Student: The target is a bacterial DUF2203 family protein, with this sequence: MAEYKTKRIFTYEEALEALPQVQKITTEAIQEISVLAAQIFALRDEDQKKRYEKQQAVIVNNWVQTLEQMGCEVKGLWLVDFDNGEGYYCWQYPESNLEYFHGYTEGFAGRSKLF

The starting minibinder is: MKIDLKKFVKTSFETIADTLKQNGDEELLKEFKEYIKQYPKDPDDDAGAILYMIRVTAKINPSLFGKDVLKR

Modelled complex:
């Protein structure tokens, strides 16, 4: 299978180096959807409203694919994991830094601060 | 390789709630949990759920959203 998941193993420093781009991509997706939501609010045509709602899903799917192409894993809005071979450094918008880690089986709920 | 949007929404409910709990955002967490209890409200409400979750995350950092979205 040629394109399962883009798997990359990150050191902490590599994840820190990637984080600004991850944050930028995420902020742009959020702003793009926010503009779309304002347009949906202004509409009275039900078919046009449904079209914009589907475009929202496209934006979310593109956000996921872009991050996965960088080697990240996306578990939900707006959560991005960096696989380090033992678990994940994890970031969720709007966190300003990369401060959390959880093991492969602990899940996001079990994440703890690195420092 | 397109995401399963319904599954993505349900996972996102869980992870955002966990973030709010970890941050001590108790009032926002309570509001969010009330929304989750009513989901799904009708078939194919994934777009509404995504928009609501964007609004919730905007309350953590509102400088990233346009005014019109926050006024809905």
């Amino acid at each position: 299978m040629a394109e399962y998941k883009t798997k990359r193993i990150f050191t902490y420093e590599e994840a820190l180096e990637a984080l600004p781009q991850v944050q930028k991509i995420t902020t742009e997706a959020i702003q793009e959807i926010s503009v779309l939501a304002a347009q949906i609010f202004a509409l009275r045509d039900e078919d046009q409203k449904k079209r914009y709602e589907k475009q929202q899903a496209v934006i979310v799917n593109n956000w996921v694919q872009t991050l996965e192409q960088m080697g990240c894993e996306v578990k939900g809005l707006w959560l991005v994991d960096f696989d380090n071979g033992e678990g994940y450094y994890c970031w969720q918008y709007p966190e300003s830094n990369l401060e959390y880690f959880h093991g492969y089986t602990e899940g996001f709920a079990g994440r703890s601060k690195l420092f | 390789m397109k995401i399963d949007l319904k599954k993505f929404v349900k996972t996102s409910f869980e992870t955002i709630a966990d973030t709010l709990k970890q941050n001590g955002d108790e009032e926002l967490l309570k509001e969010f949990k009330e929304y989750i209890k009513q989901y799904p409200k009708d078939p194919d409400d994934d777009a509404g759920a995504i928009l609501y979750m964007i609004r919730v995350t905007a309350k953590i950092n509102p400088s990233l959203f346009g005014k019109d979205v926050l006024k809905r």

Tutor: Every structure and binding outcome here is a prediction from modelled complexes, with nothing measured.

Student: With the starting binder as our template, should Q to V at position 22 be avoided?

Tutor: Yes, predicted binding drops. Q22, in the binder's first helix, hydrogen-bonds to target R111 and the backbone of target F108. Valine's side chain cannot form such bonds and only grazes target A109, though the lost bonds need not be the whole explanation.

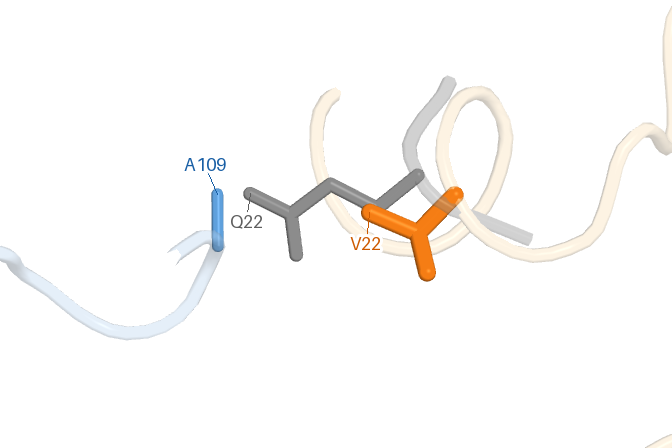
Q to V at position 22 near target A109, with the old side chain overlaid in gray, the new one orange and the target blue. The close-ups each come from a single predicted structure, whose polar contacts are dashed; the text follows the consensus of the predictions, so the two can differ.

Student: Where does the variant with I to T at position 3 stand relative to the template?

Tutor: Behind it in predicted binding. The binder's loop residue I3 rests against target V64 and hydrogen-bonds through its backbone to target N61. Threonine still bonds to N61 but loses V64, probably because it is smaller and more polar. Binder Q22 also loses both hydrogen bonds.

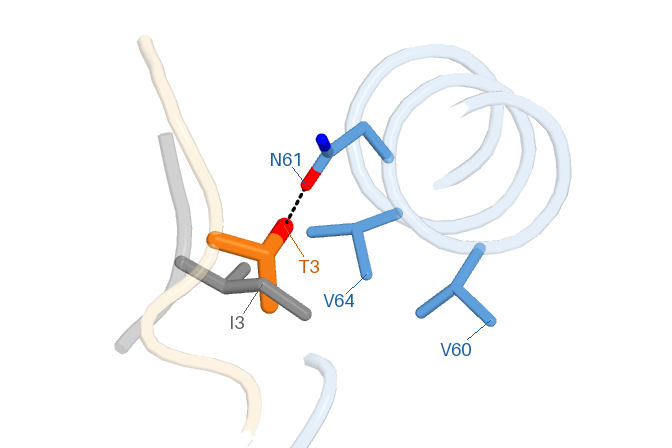
I to T at position 3, with target V60, N61 and V64.

Student: Would the binder bind better or worse after F to R at position 8?

Tutor: Far worse, by prediction. F8, in helix 1, lies against target V60, V64, V74, G76 and L77. The arginine variant has no reliable pose, and a charged group is presumably a poor match for that hydrophobic patch.

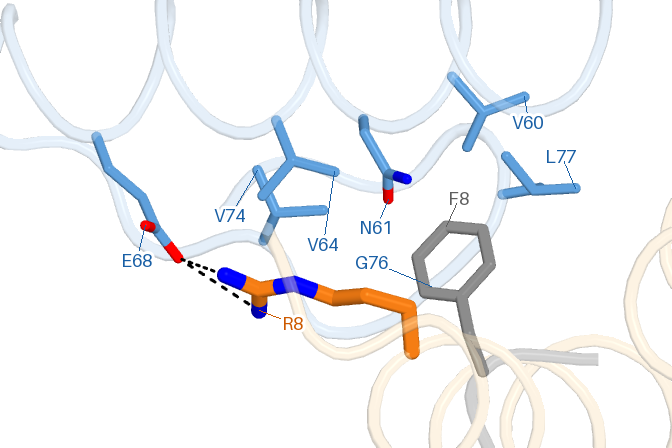
F to R at position 8, with target V60, V64, E68 and L77.

Student: Does Q to D at position 22 leave binding intact?

Tutor: Yes, predicted binding is essentially untouched, and the template stays. Aspartate gives up glutamine's contacts with target F108 and R111 and finds no lasting partner. The binder shifts, losing some other contacts but gaining several that may compensate, including a hydrogen bond from its T57 to target W78.

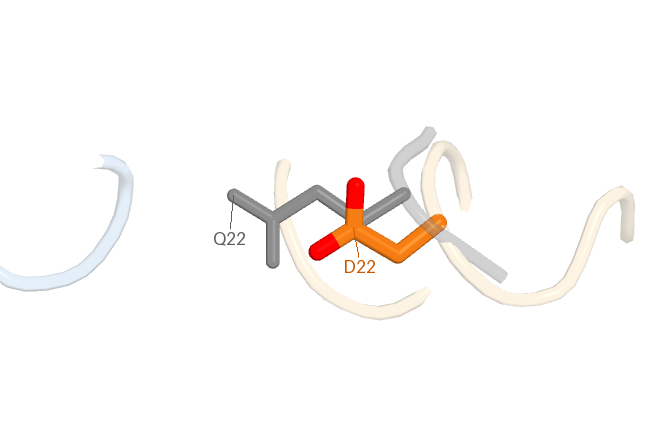
Q to D at position 22, overlaid, with no target residue near enough to draw.

Student: Should F to K at position 8 be avoided?

Tutor: Yes, computed binding drops steeply, and the binder cannot be placed with confidence. Like arginine, lysine replaces the ring lying on the target's valines and L77 with a flexible, charged chain that is probably costly to bury.

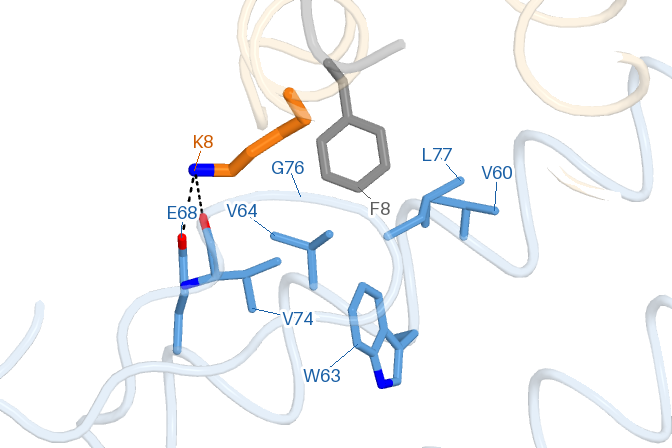
F to K at position 8, with target V60, W63, V64 and L77.

Student: Where does F to N at position 8 stand against the template?

Tutor: Far behind in the predictions, again without a dependable pose. Asparagine is neutral, so charge alone cannot explain the losses here. The target patch that F8 covers seems to need a large nonpolar partner.

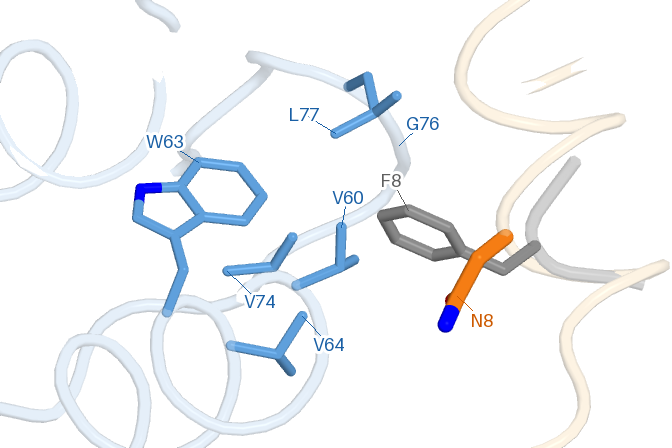
F to N at position 8, laid onto the earlier pose beside target V60, W63, V64 and L77.

Student: Is binding better or worse after M to S at position 1?

Tutor: Better, as modelled, so this variant becomes the template. Methionine, at the tip of the binder's opening loop, only brushes target Y4, Q65 and E68. Serine makes a backbone hydrogen bond to Q65, perhaps because a small polar residue settles there more easily. Binder F8 also gains target K75, while binder Q22 loses its bond to target F108.

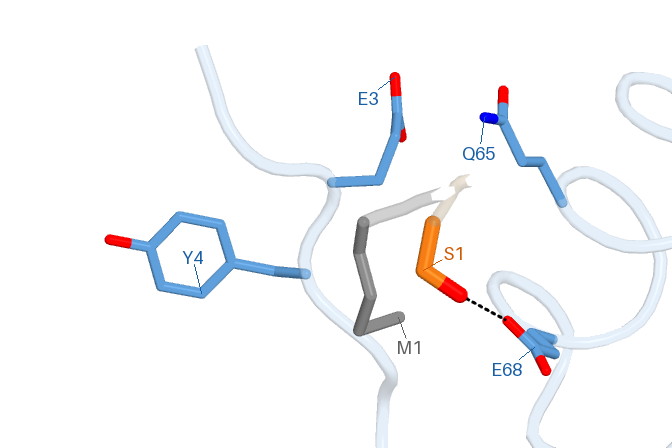
M to S at position 1, with target Y4, Q65 and E68.

Student: Does binding stay intact with I to G at position 16, Q to D at position 22, N to T at position 61 and F to I at position 65?

Tutor: No, predicted binding is severely impaired, and the pose is uncertain. In the template, I16 skims target L77 and Q92, Q22 bonds to target R111, and the binder's loop residues N61 and F65 touch target P94 and I30, respectively. Glycine might destabilize helix 1, but no mutation can be singled out.

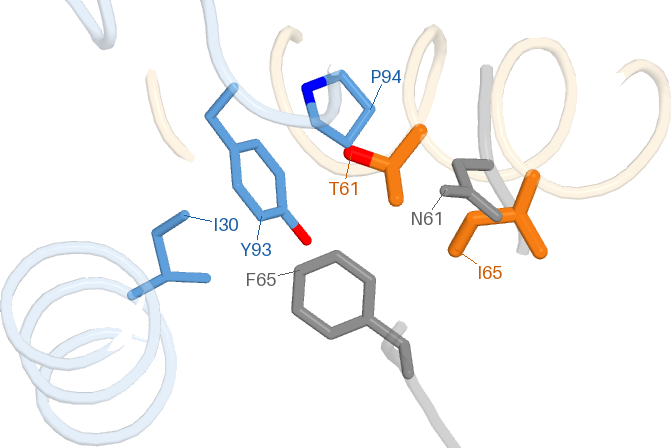
F to I at position 65 and N to T at position 61, laid onto the earlier pose near target I30, Y93 and P94.

Student: Should S to T at position 12 be avoided?

Tutor: Yes, expected binding falls sharply. Both residues, in helix 1, touch target L77 and hydrogen-bond to its backbone. With threonine, however, the binder moves: its S1 and Q22 lose their bonds to target Q65 and R111, and its F8 leaves target V60. There may be too little room for the extra methyl group.

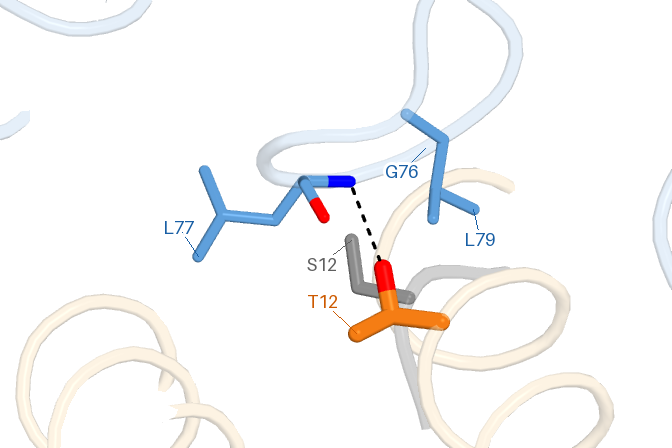
S to T at position 12, with target G76, L77 and L79.

Student: Where does A to E at position 47 place the binder?

Tutor: Ahead of the template in predicted binding, so it is carried forward along with S1. Alanine, in helix 3, touches target E53 and makes a backbone hydrogen bond to target Q56. Glutamate keeps both and reaches target K54 and A57, where its negative charge plausibly suits the lysine. The pose also shifts, with binder T57 bonding to target W78 and binder F8 leaving target V74 and K75.

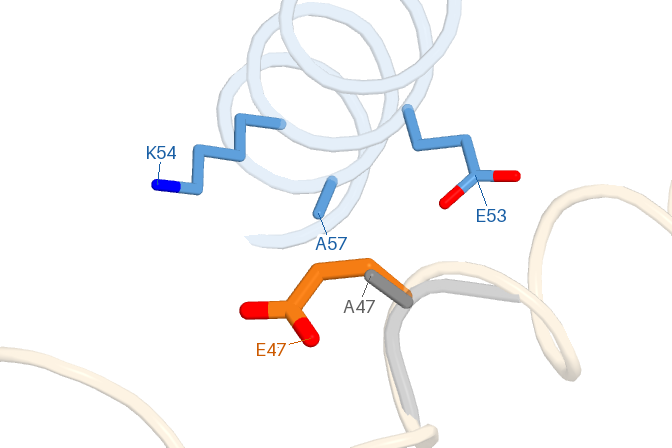
A to E at position 47, overlaid, with target E53, K54 and A57.

Student: Would the binder do better or worse with F to I at position 8?

Tutor: Much worse, the predictions say. In this template F8 contacts target V60, W63, V64, G76 and L77, whereas isoleucine, in an altered pose, meets only target V74. Being hydrophobic is apparently not enough without the breadth of the ring.

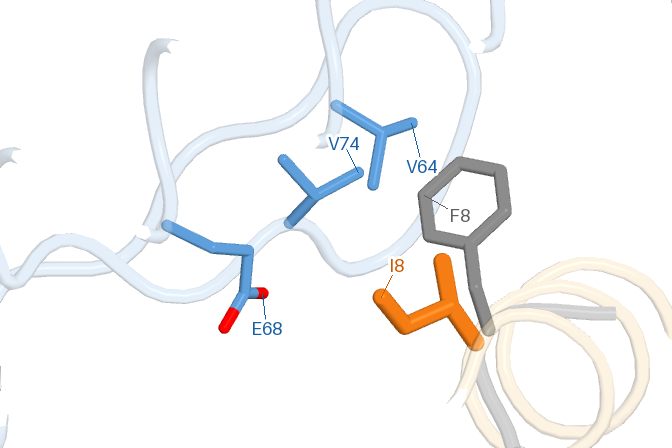
F to I at position 8, overlaid, with target V64, E68 and V74.

Student: Is binding preserved with S to T at position 12, L to T at position 64, F to I at position 65 and D to K at position 68?

Tutor: No, modelled binding is badly impaired. Binder T12 keeps the bond to target L77, but the pose changes, and loop positions 64, 65 and 68 let go of target Y93, I30 and A38. The mutation at position 12 is very harmful alone on the previous template, so the loop's share is unclear.

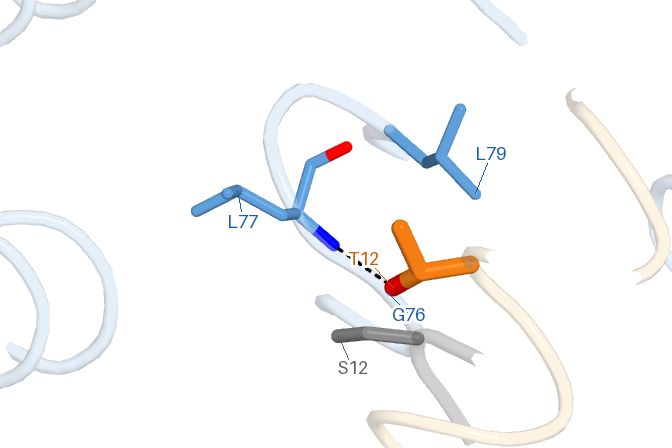
S to T at position 12 in the combined variant, with target G76, L77 and L79.

Student: Should T to V at position 19 be avoided?

Tutor: Yes, predicted binding drops a long way. T19, in helix 1, hydrogen-bonds to target Q92, while valine hardly reaches target Q92 and Y93, and the binder shifts. The two side chains are similar in shape, which suggests that threonine's hydroxyl is what matters.

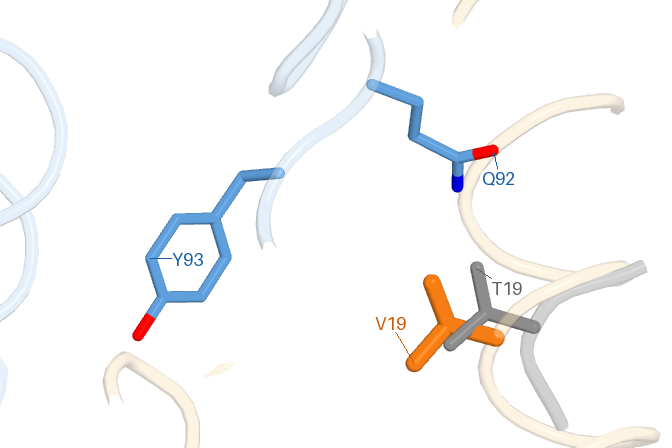
T to V at position 19, overlaid, with target Q92 and Y93.

Student: How does Q to A at position 22 compare with the template?

Tutor: It is predicted to fall far behind. Here Q22 only grazes target F108 and A109, and alanine has no stable contact. Binder D68 and K71 also lose target A38 and F41, but the contacts do not readily explain so large a drop.

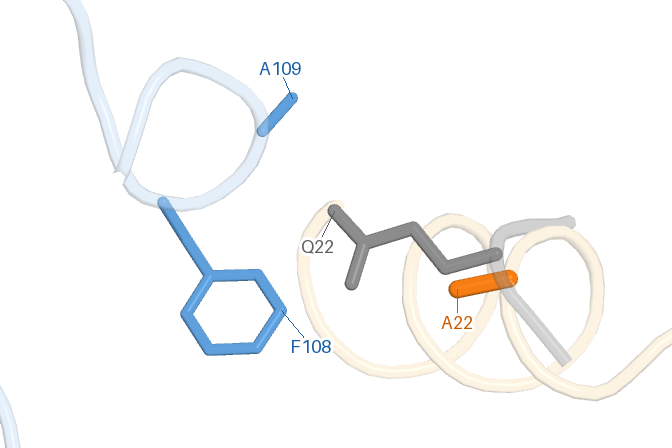
Q to A at position 22, with target F108 and A109.

Student: Is binding better or worse after F to V at position 8, D to V at position 18, T to N at position 19 and K to M at position 71?

Tutor: Far worse, as computed, and the pose moves. Binder V8 retains only target V64, and V18 only target A109. Binder N19 trades the bond to target Q92 for contact with F108, and loop position 71 loses target F41. The single mutations make positions 8 and 19 likely causes, but this variant cannot separate them.

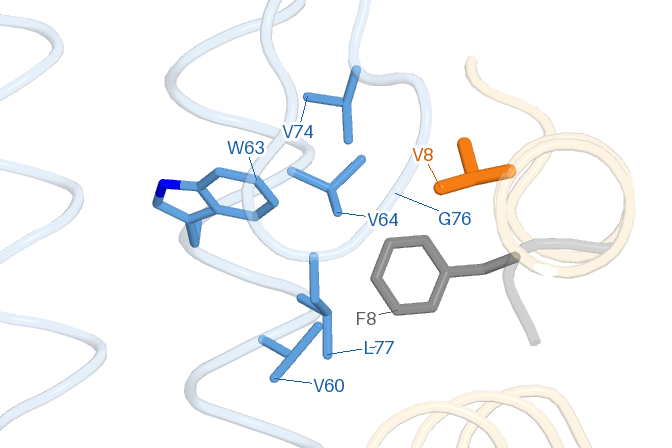
F to V at position 8, with target V60, W63, V64 and L77.

Student: Does binding stay intact with D to T at position 18, G to R at position 48, L to S at position 51 and N to T at position 61?

Tutor: Yes, and it is predicted to improve, so all four enter the template. In helix 3, G48 scarcely meets target E53, whereas arginine forms salt bridges with target E46 and E53. Binder L51 lies against target Y52, E53 and Q56; serine loses Y52 but hydrogen-bonds to Q56. Position 18 keeps target F108 and A109, and position 61 keeps target P94. The new polar contacts may help, but the credit belongs to the set.

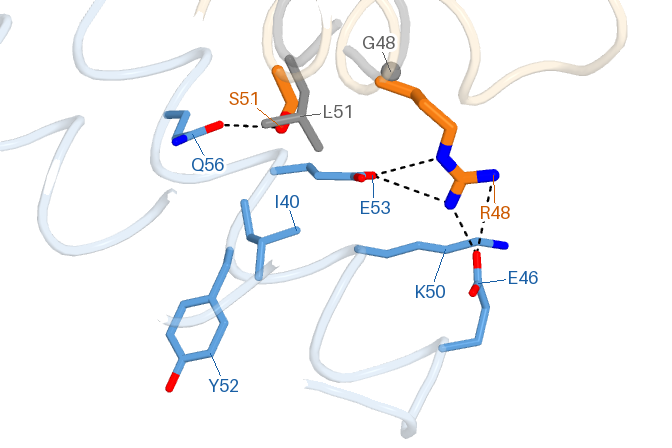
L to S at position 51 and G to R at position 48, with target E46, Y52, E53 and Q56.

Student: Should R to L at position 48 be avoided?

Tutor: Yes, expected binding drops. Leucine still touches target E53 but cannot form the salt bridges to E46 and E53. That supports a role for arginine's positive charge beside these acidic residues.

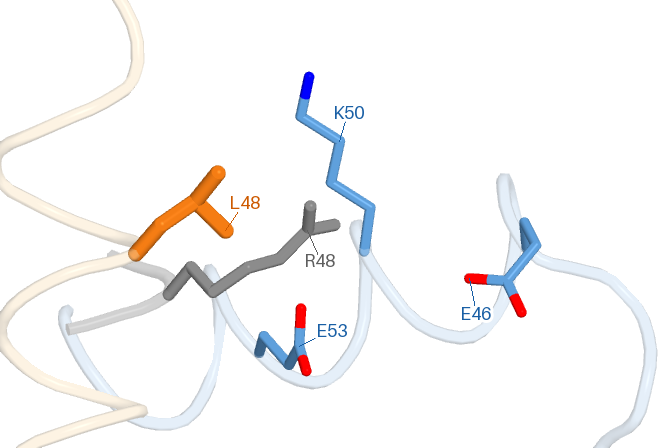
R to L at position 48, with target E46, K50 and E53.

Student: Which design comes out best overall?

Tutor: The template carrying S1, T18, E47, R48, S51 and T61. Its predicted binding is far better than the starting binder's, and its interface is modelled with confidence. Its sequence is: SKIDLKKFVKTSFETIATTLKQNGDEELLKEFKEYIKQYPKDPDDDERAISYMIRVTAKITPSLFGKDVLKR

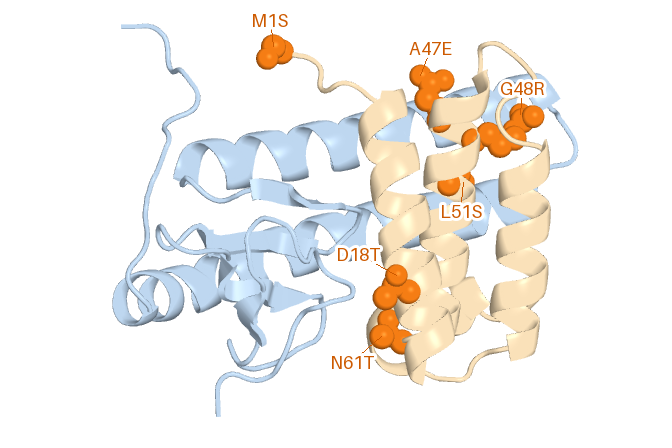
The final complex, with the target pale blue, the binder pale orange and side chains that differ from the start as orange spheres.

Student: So what does this target want from a binder?

Tutor: The predictions favor a hydrophobic anchor: the ring of binder F8 on target V60, W63, V64, G76 and L77, with binder I3 also on V64. Around it they favor small polar residues, with binder S1, S12 and T19 hydrogen-bonding to target Q65, the L77 backbone and Q92, respectively.

Along helix 3 they favor complementary charges. In the final model, binder E47 pairs with target K54, binder R48 with target E46 and E53, and binder D44, never varied, with target K50. Binder S51 and T57 add hydrogen bonds to target Q56 and W78.

They disfavor charged, polar or smaller aliphatic residues at position 8, threonine at 3 or 12, valine at 19 and leucine at 48. At position 22 they favor glutamine over valine or alanine, while aspartate is neutral on the starting binder.